The target was RimM, a ribosome maturation factor from Mycobacterium leprae: MHAHGALLELTIGRVVKAHGIGGEVVVEIRTDDPASRFCPGNILRAKDFPRGGPERRYTVVYAREHGARLLVRLAGVSDRDAADALRGSLFVIDSLDLPPIDEPDTYYDHQLEGLQVRTMMGRDVGVVAEVLHTAAGELLAVRCDSGEVLVPFVGAIVKLVSLDDGIVEIDPPKGLLDL

The starting binder was a nanobody, numbered here sequentially along its chain: QWQLVESGGGLVQAGGSLRLSCTASGFTFTKYAMGWYRQTAGNEREWVALIISDSLIMYADSVKGRFTISRDNAKNTVYLQMNSLKPEDTAVYYCTADRLGRGGDDYIYWGQGTPVTVSS

Co-folded model of the target and the binder:
């Protein structure tokens, strides 16, 4: 096994417990810049504590302050049982994996096309057929049974993009969609 | 440091009108969708309107035809013209700035809110 260069593995957090029933985890902060490390779209590497299990990867949906800790939602961790399975895990990064420009939540059109769109409550809406680029920003054209729905690609409406799970979760304000 | 400063709230009789304003600073205004939410006591915040551009505007069904959102990019200001007000419109109204092309709540800025009371 050849050692690569001077990669440092940095511990940035530890999962303390599940929070609620929707898959949030409480994370003890182990970094002086938690906002950058737990930025939505970042891919976290998780290792069991103590060391020994296979490494797993999770995309951050969101992270928010919760007292002296964080509440973190991870793509694919969608219920309490899945969140409980992460208890004790350490989130780590390689020091050399810092992007030259941090662009979490930045996607090519082809990455978004074909994703399944569902509401935060789990109702299926449709499939992203096209990304429309306008002078003001991007719209997701979502093909559904009743035709096409245009979803503004903004944080108020698009809450999660998970390429790994093949989904986009939206929180459409009441009256935004004919649902 | 960014700021969103709402103004124009107050007390008005049912059937009356108010115009809310929200002036933004500390970020590039044209990179954000501007919006309004409202909240009544004991309830979650409710989306009211969103403006991305003059040609891309969305309203909640409860306010369509009565409320008009607009923005002035030269003044970094978004407006909500509220006509034909009902007692049900009584709420604290919050301005939002929502980064275009990003998902999740981390790119949403919230104002402090301006109270609106509509008397019957």
């Amino acid at each position: 096994m050849h050692a690569h260069g001077a990669l440092l593995e940095l511990t940035i957090g530890r999962v303390v417990k599940a929070h609620g029933i929707g898959g949030e985890v409480v994370v003890e902060i182990r970094t002086d810049d938690p906002a950058s490390r737990f930025c939505p779209g970042n891919i976290l590497r998780a290792k069991d504590f103590p060391r020994g299990g296979p490494e797993r990867r999770y995309t951050v949906v969101y992270a928010r302050e919760h007292g002296a800790r964080l509440l973190v939602r991870l793509a694919g961790v969608s219920d309490r049982d899945a969140a409980d399975a992460l208890r004790g895990s350490l989130f780590v990064i390689d020091s050399l994996d810092l992007p030259p420009i941090d662009e979490p939540d930045t996607y090519y059109d082809h990455q978004l096309e074909g994703l399944q769109v569902r509401t935060m409550m789990g109702r299926d809406v449709g499939v992203v057929a096209e990304v429309l680029h306008t002078a003001a920003g991007e719209l997701l054209a979502v093909r559904c049974d009743s035709g096409e729905v245009l979803v503004p690609f903004v944080g108020a409406i698009v809450k999660l993009v998970s390429l790994d799970d093949g989904i986009v979760e939206i929180d459409p304000p009441k009256g935004l969609l004919d649902l | 440091q960014w700021q969103l400063v709402e103004s124009g709230g107050g007390l008005v009789q049912a059937g009356g009108s108010l115009r809310l304003s929200c002036t933004a600073s500390g970020f590039t205004f044209t990179k954000y969708a501007m919006g309004w939410y409202r909240q009544t006591a004991g309830n979650e915040r409710e989306w009211v309107a969103l403006i991305i551009s003059d040609s891309l505007i969305m309203y909640a069904d409860s306010v369509k035809g009565r409320f008009t959102i607009s923005r002035d990019n030269a003044k970094n200001t978004v407006y909500l013209q509220m006509n034909s007000l009902k007692p049900e419109d009584t709420a604290v109204y919050y301005c939002t700035a929502d980064r275009l092309g990003r998902g999740g709540d981390d790119y949403i800025y919230w104002g402090q809110g301006t109270p609106v009371t509509v008397s019957s």

The site centred on the target's stretch from Pro152 to Lys159, most of it loop. The nanobody's CDR3 ran along it, hydrogen bonding to the backbone, while CDR2 lay against the target's Ala136, Leu139 and Pro152. The structures and binding outcomes that follow were all computed, with no experimental measurement behind them.

The first design carried Ile52Leu in CDR2, where the isoleucine had rested against the target's Ala136 and Pro152. Tighter binding was computed for this mutation, and it was kept. The binder shifted its pose, and the leucine retained only the contact with Ala136, so the contacts alone did not explain the gain.

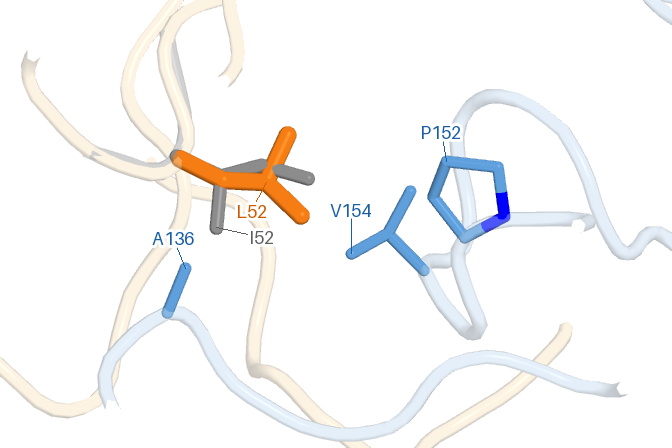
Ile52Leu beside target Ala136, Pro152 and Val154, with the old binder laid onto the new pose, the old side chain gray, the new one orange and target residues blue. Here and below, any dashes link polar atoms that lie close in one sampled model; the description keeps to bonds found in a majority of the models.

Next came Gly103Pro in CDR3, at a glycine that only grazed the target's Phe153, Gly155 and Val158. With this mutation, the predicted association seemed to improve, giving a new best design so far. The proline ring nestled among the target's Asp105, Tyr107, Phe153, Val158, Leu160 and Val161. It probably filled a largely hydrophobic hollow, and may also have stiffened the loop.

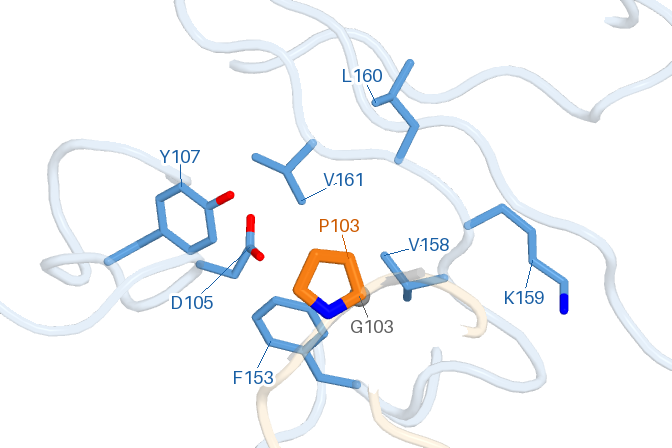
Gly103Pro among target Tyr107, Phe153, Val158, Leu160 and Val161.

Arg102Gln changed the neighbouring binder residue. The arginine had made a salt bridge with the target's Glu103, leaned on its Asp105, hydrogen bonded to Thr106 and paired backbones with Gly155. In this variant, the binder's modelled hold was about the same, and the arginine stayed. Glutamine kept the bonds to Thr106 and Gly155 and touched the target's Pro104, but gave up the salt bridge, and contacts with the target's Asp105 fell away. New contacts from the binder's Trp2, Phe27 and Thr28 to the target's Pro100 and Asp102 may have compensated.

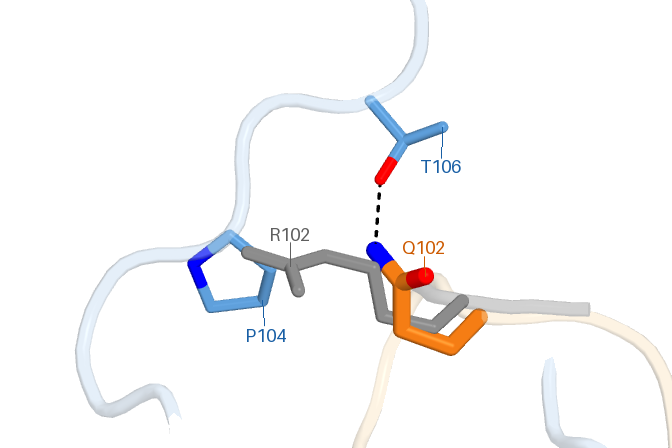
Arg102Gln near target Pro104 and Thr106, with the old binder laid onto the new pose.

Asp105Gln replaced the CDR3 aspartate that formed a salt bridge with the target's Lys159. Once the binder acquired it, the complex was predicted to be less stable, and the mutation was dropped. Glutamine hardly met the lysine. The charge pair probably mattered here, and a new one between the binder's Asp61 and the target's Lys174 apparently could not replace it.

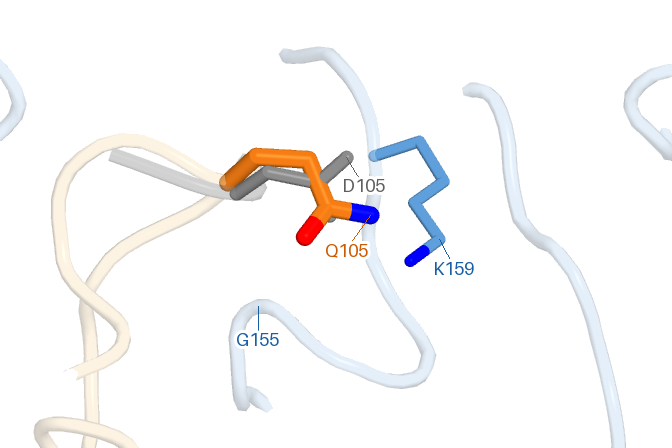
Asp105Gln beside target Gly155 and Lys159.

Gly104Trp altered a CDR3 glycine whose backbone hydrogen bonded to that of the target's Val158. With it, the binder appeared in the prediction to bind far less tightly, so glycine remained. The binder could not be placed reliably, leaving no contacts to interpret. Plausibly, this close approach of the two backbones needed glycine's small size or its unusual backbone angles.

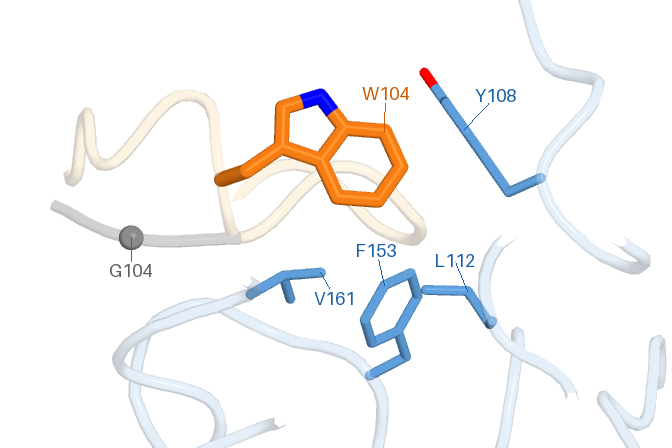
Gly104Trp with target Tyr108, Leu112, Phe153 and Val161, the old binder laid onto the new pose.

Further along CDR3, Ile108Tyr replaced a side chain that sat against the target's Gly155. Much weaker binding was computed, and the design was set aside. Tyrosine lay against the target's Ala156 instead. The binder's Tyr107 lost its grip on the target's Asp105, and the binder's Asp106 came close to that same negative charge. The larger ring may have pushed the loop into a less favorable arrangement.

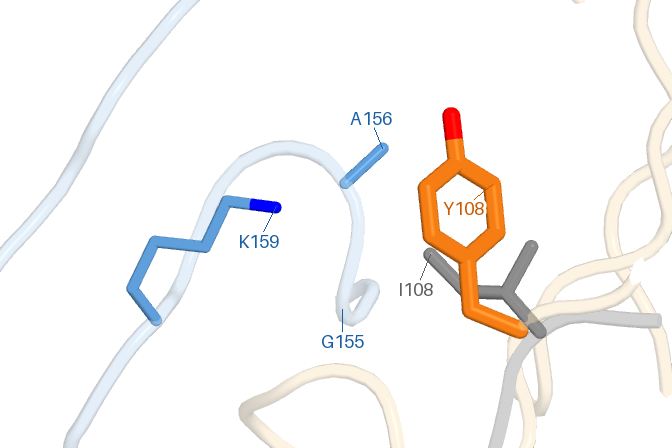
Ile108Tyr near target Gly155, Ala156 and Lys159.

Ile108Ala put a small side chain in place of the same isoleucine over the target's Gly155. With this mutation, the modelled association seemed to deteriorate, and isoleucine was retained. Alanine made no consistent contact, and the binder's Asp98 lost its contacts with the target's Val154 and Gly155 while settling against Ala156. Together, the two substitutions suggested that isoleucine had a suitable size to cover Gly155 and support the surrounding loop.

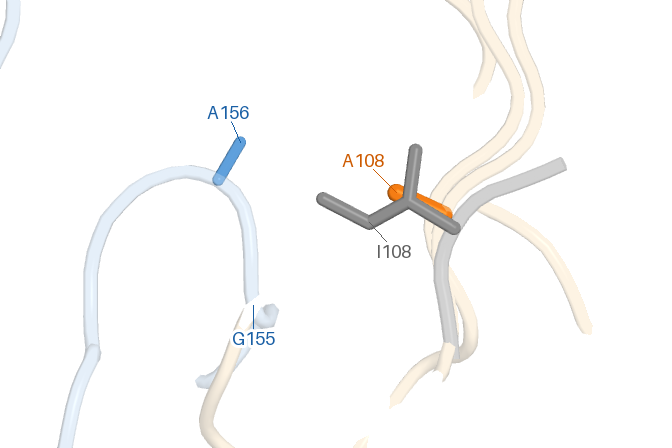
Ile108Ala beside target Gly155 and Ala156.

Arg102Lys exchanged the binder arginine that engaged the target's Glu103, Asp105, Thr106 and Gly155. With lysine, the binder was predicted to bind more tightly, and this became the best design so far. All those interactions survived, joined by a hydrogen bond to the backbone of the target's Pro104. The shorter side chain probably fitted its positive charge more neatly into this acidic loop.

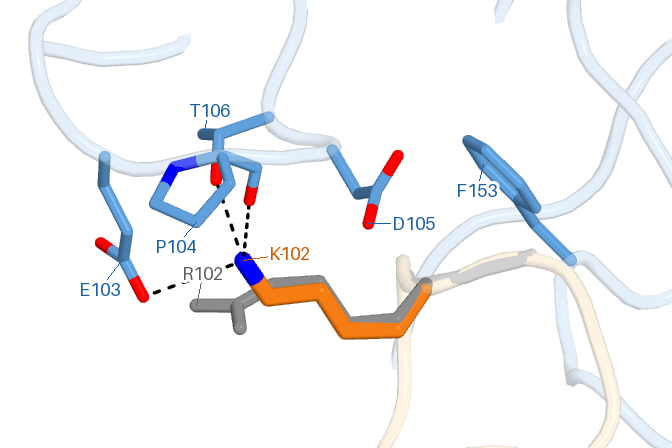
Arg102Lys among target Glu103, Pro104, Asp105 and Thr106.

Gly101Arg added a side chain where CDR3 had offered only a backbone hydrogen bond to the target's Phe153. In this variant, the binder's computed hold was slightly stronger, and the mutation was carried forward. Arginine kept that bond, lay against the target's Glu138 and Phe153, formed salt bridges with its Asp109 and Glu138, and bonded to the backbone of its Tyr107. The binder's Ser53 and Leu100 also gained contacts. The benefit may have been small because ordering a long, charged side chain and stripping away its water both carry a cost.

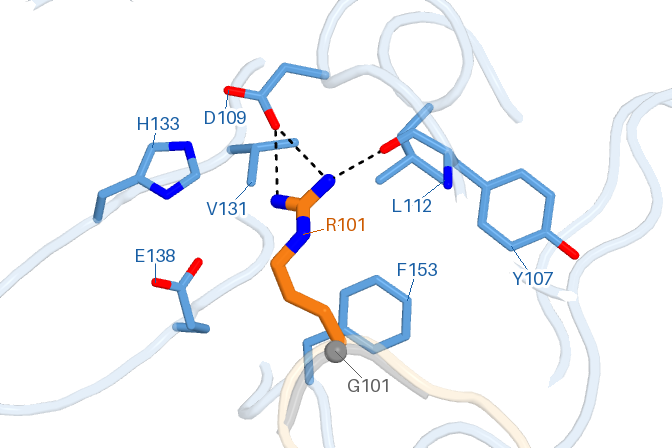
Gly101Arg among target Tyr107, Asp109, Glu138 and Phe153.

Back in CDR2, Leu56Met replaced a leucine that by then only brushed the target's Ala136, Leu139 and Pro152. With the binder carrying it, the complex was expected to be about as stable as before, and leucine stayed. Methionine made fuller contact with those residues, but its greater flexibility may have offset any benefit.

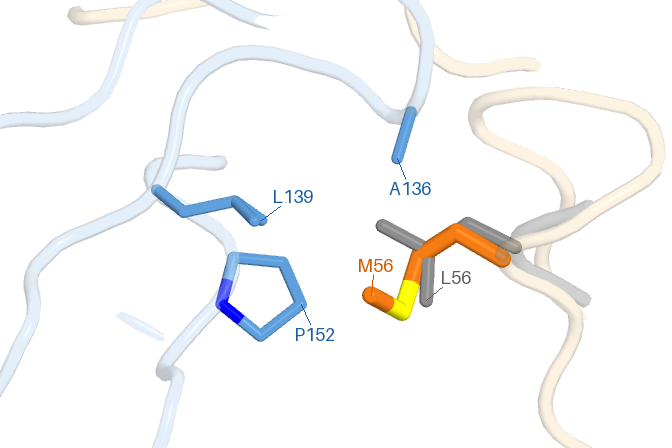
Leu56Met beside target Ala136, Leu139 and Pro152.

Leu52Ile restored the binder's starting residue at a position where leucine now touched the target's Pro152 and Val154. With it, the modelled binder appeared to bind about as tightly as the best design so far, which kept its leucine. Isoleucine met the same two residues, with some contacts traded elsewhere. In this setting, either isomer seemed able to cover the hydrophobic patch.

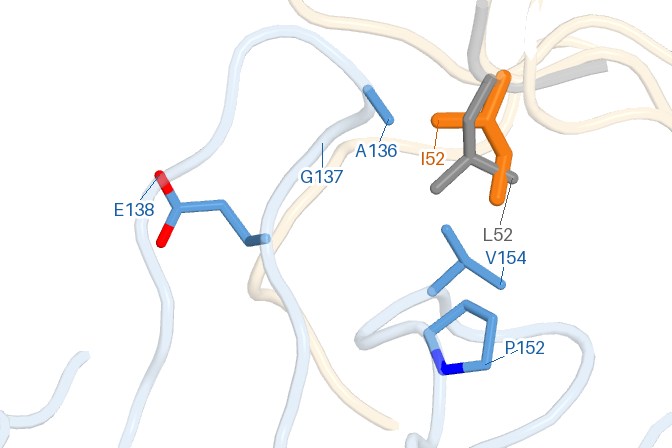
Leu52Ile near target Ala136, Pro152 and Val154.

Gly104Pro returned to the CDR3 glycine that paired backbones with the target's Val158. Far weaker binding was computed, and the mutation was discarded. No trustworthy pose emerged, so the reason could only be inferred. Proline has no backbone amide hydrogen and tightly restricts backbone angles, and either feature could have disturbed an arrangement that relied on glycine.

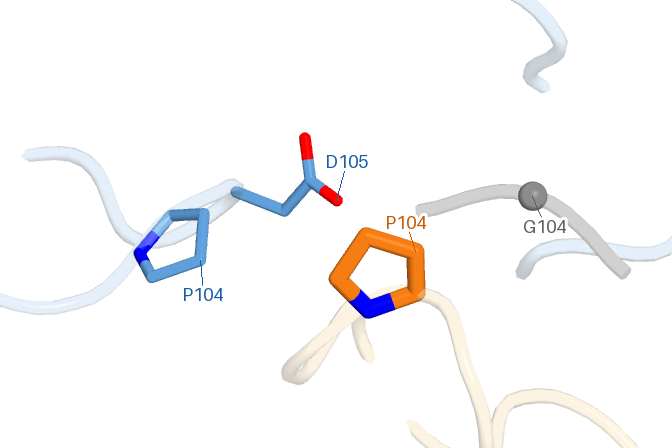
Gly104Pro with target Pro104 and Asp105, the old binder laid onto the new pose.

Leu56Thr put a small polar residue where the binder's leucine skimmed the target's Ala136, Leu139 and Pro152. With this mutation, the predicted association seemed to hold steady, and the best design so far was unchanged. Threonine touched Ala136 and hydrogen bonded to its backbone, while the binder's Ser53 and Ser55 bonded to the backbone of the target's Ala135. Ser53 let go of Ala136, however, and contacts with the target's Val154 and Ile157 were lost, so the changes probably cancelled.

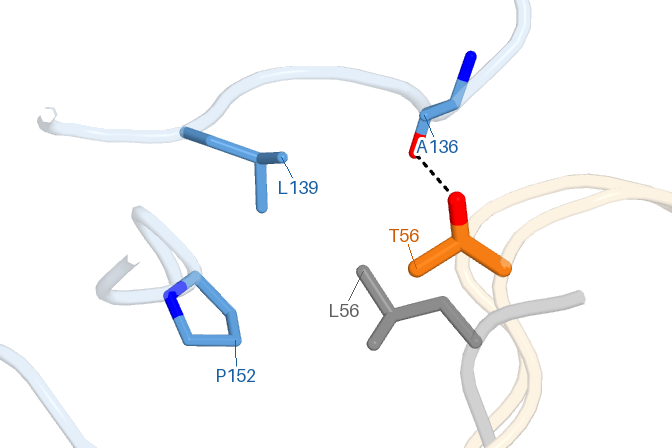
Leu56Thr beside target Ala136, Leu139 and Pro152.

Arg101Tyr replaced the binder arginine that formed salt bridges with the target's Asp109 and Glu138 and touched its Tyr107 and Phe153. In this variant, the binder's predicted hold was essentially unchanged, and arginine was retained. Tyrosine kept the backbone bond to Phe153, hydrogen bonded to Asp109 and spread its ring over the target's Leu112, Val131, Glu138 and Phe153. Hydrophobic contact apparently stood in for the charge pairs on this mixed surface.

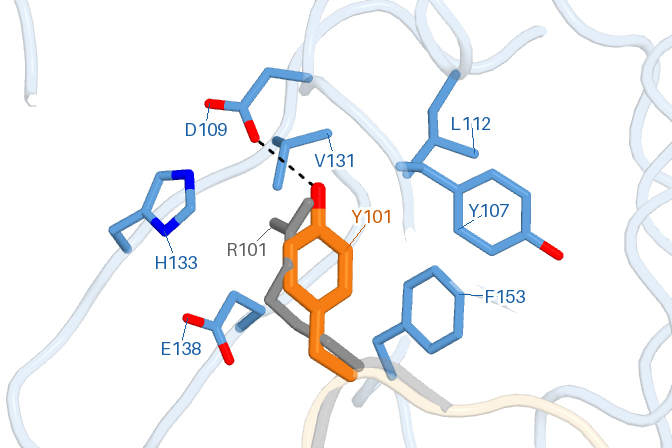
Arg101Tyr among target Asp109, Leu112, Val131, Glu138 and Phe153.

The best design overall combined Ile52Leu, Gly101Arg, Arg102Lys and Gly103Pro. It was predicted to bind far better than the start, with a confidently modelled interface.

Its sequence was: QWQLVESGGGLVQAGGSLRLSCTASGFTFTKYAMGWYRQTAGNEREWVALILSDSLIMYADSVKGRFTISRDNAKNTVYLQMNSLKPEDTAVYYCTADRLRKPGDDYIYWGQGTPVTVSS

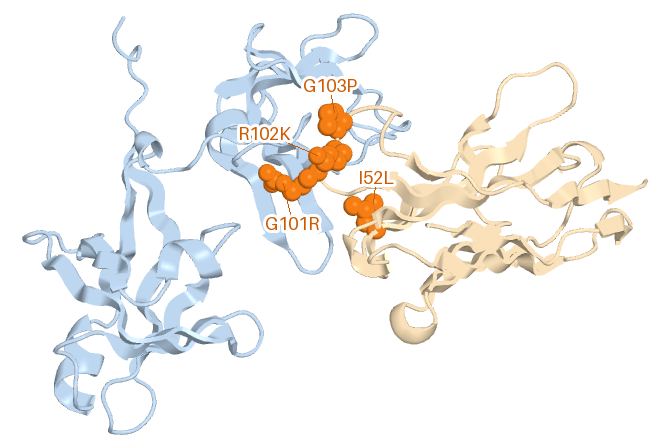
The whole final complex, with the target pale blue, the binder pale orange and the side chains that differ from the start as orange spheres.

So what did this target want from a binder? Above all, the predictions favored a CDR3 lying close along the target's Phe153 to Val158 backbone, held by hydrogen bonds from binder positions 98, 101, 102 and 104. Within that binder loop, they favored proline at 103 for the hydrophobic hollow, lysine at 102 for the target's acidic loop, aspartate at 105 opposite the target's Lys159, and isoleucine at 108 over its Gly155. Position 101 gained a little from a large side chain, with arginine and tyrosine ranking alike.

CDR2 was more forgiving. In the later designs, leucine and isoleucine served about equally at 52, as did leucine, methionine and threonine at 56. The changes to avoid, by these predictions, lay in CDR3: replacing Gly104 with a bulky or rigid residue, removing the negative charge at 105, and making the side chain at 108 much larger or much smaller.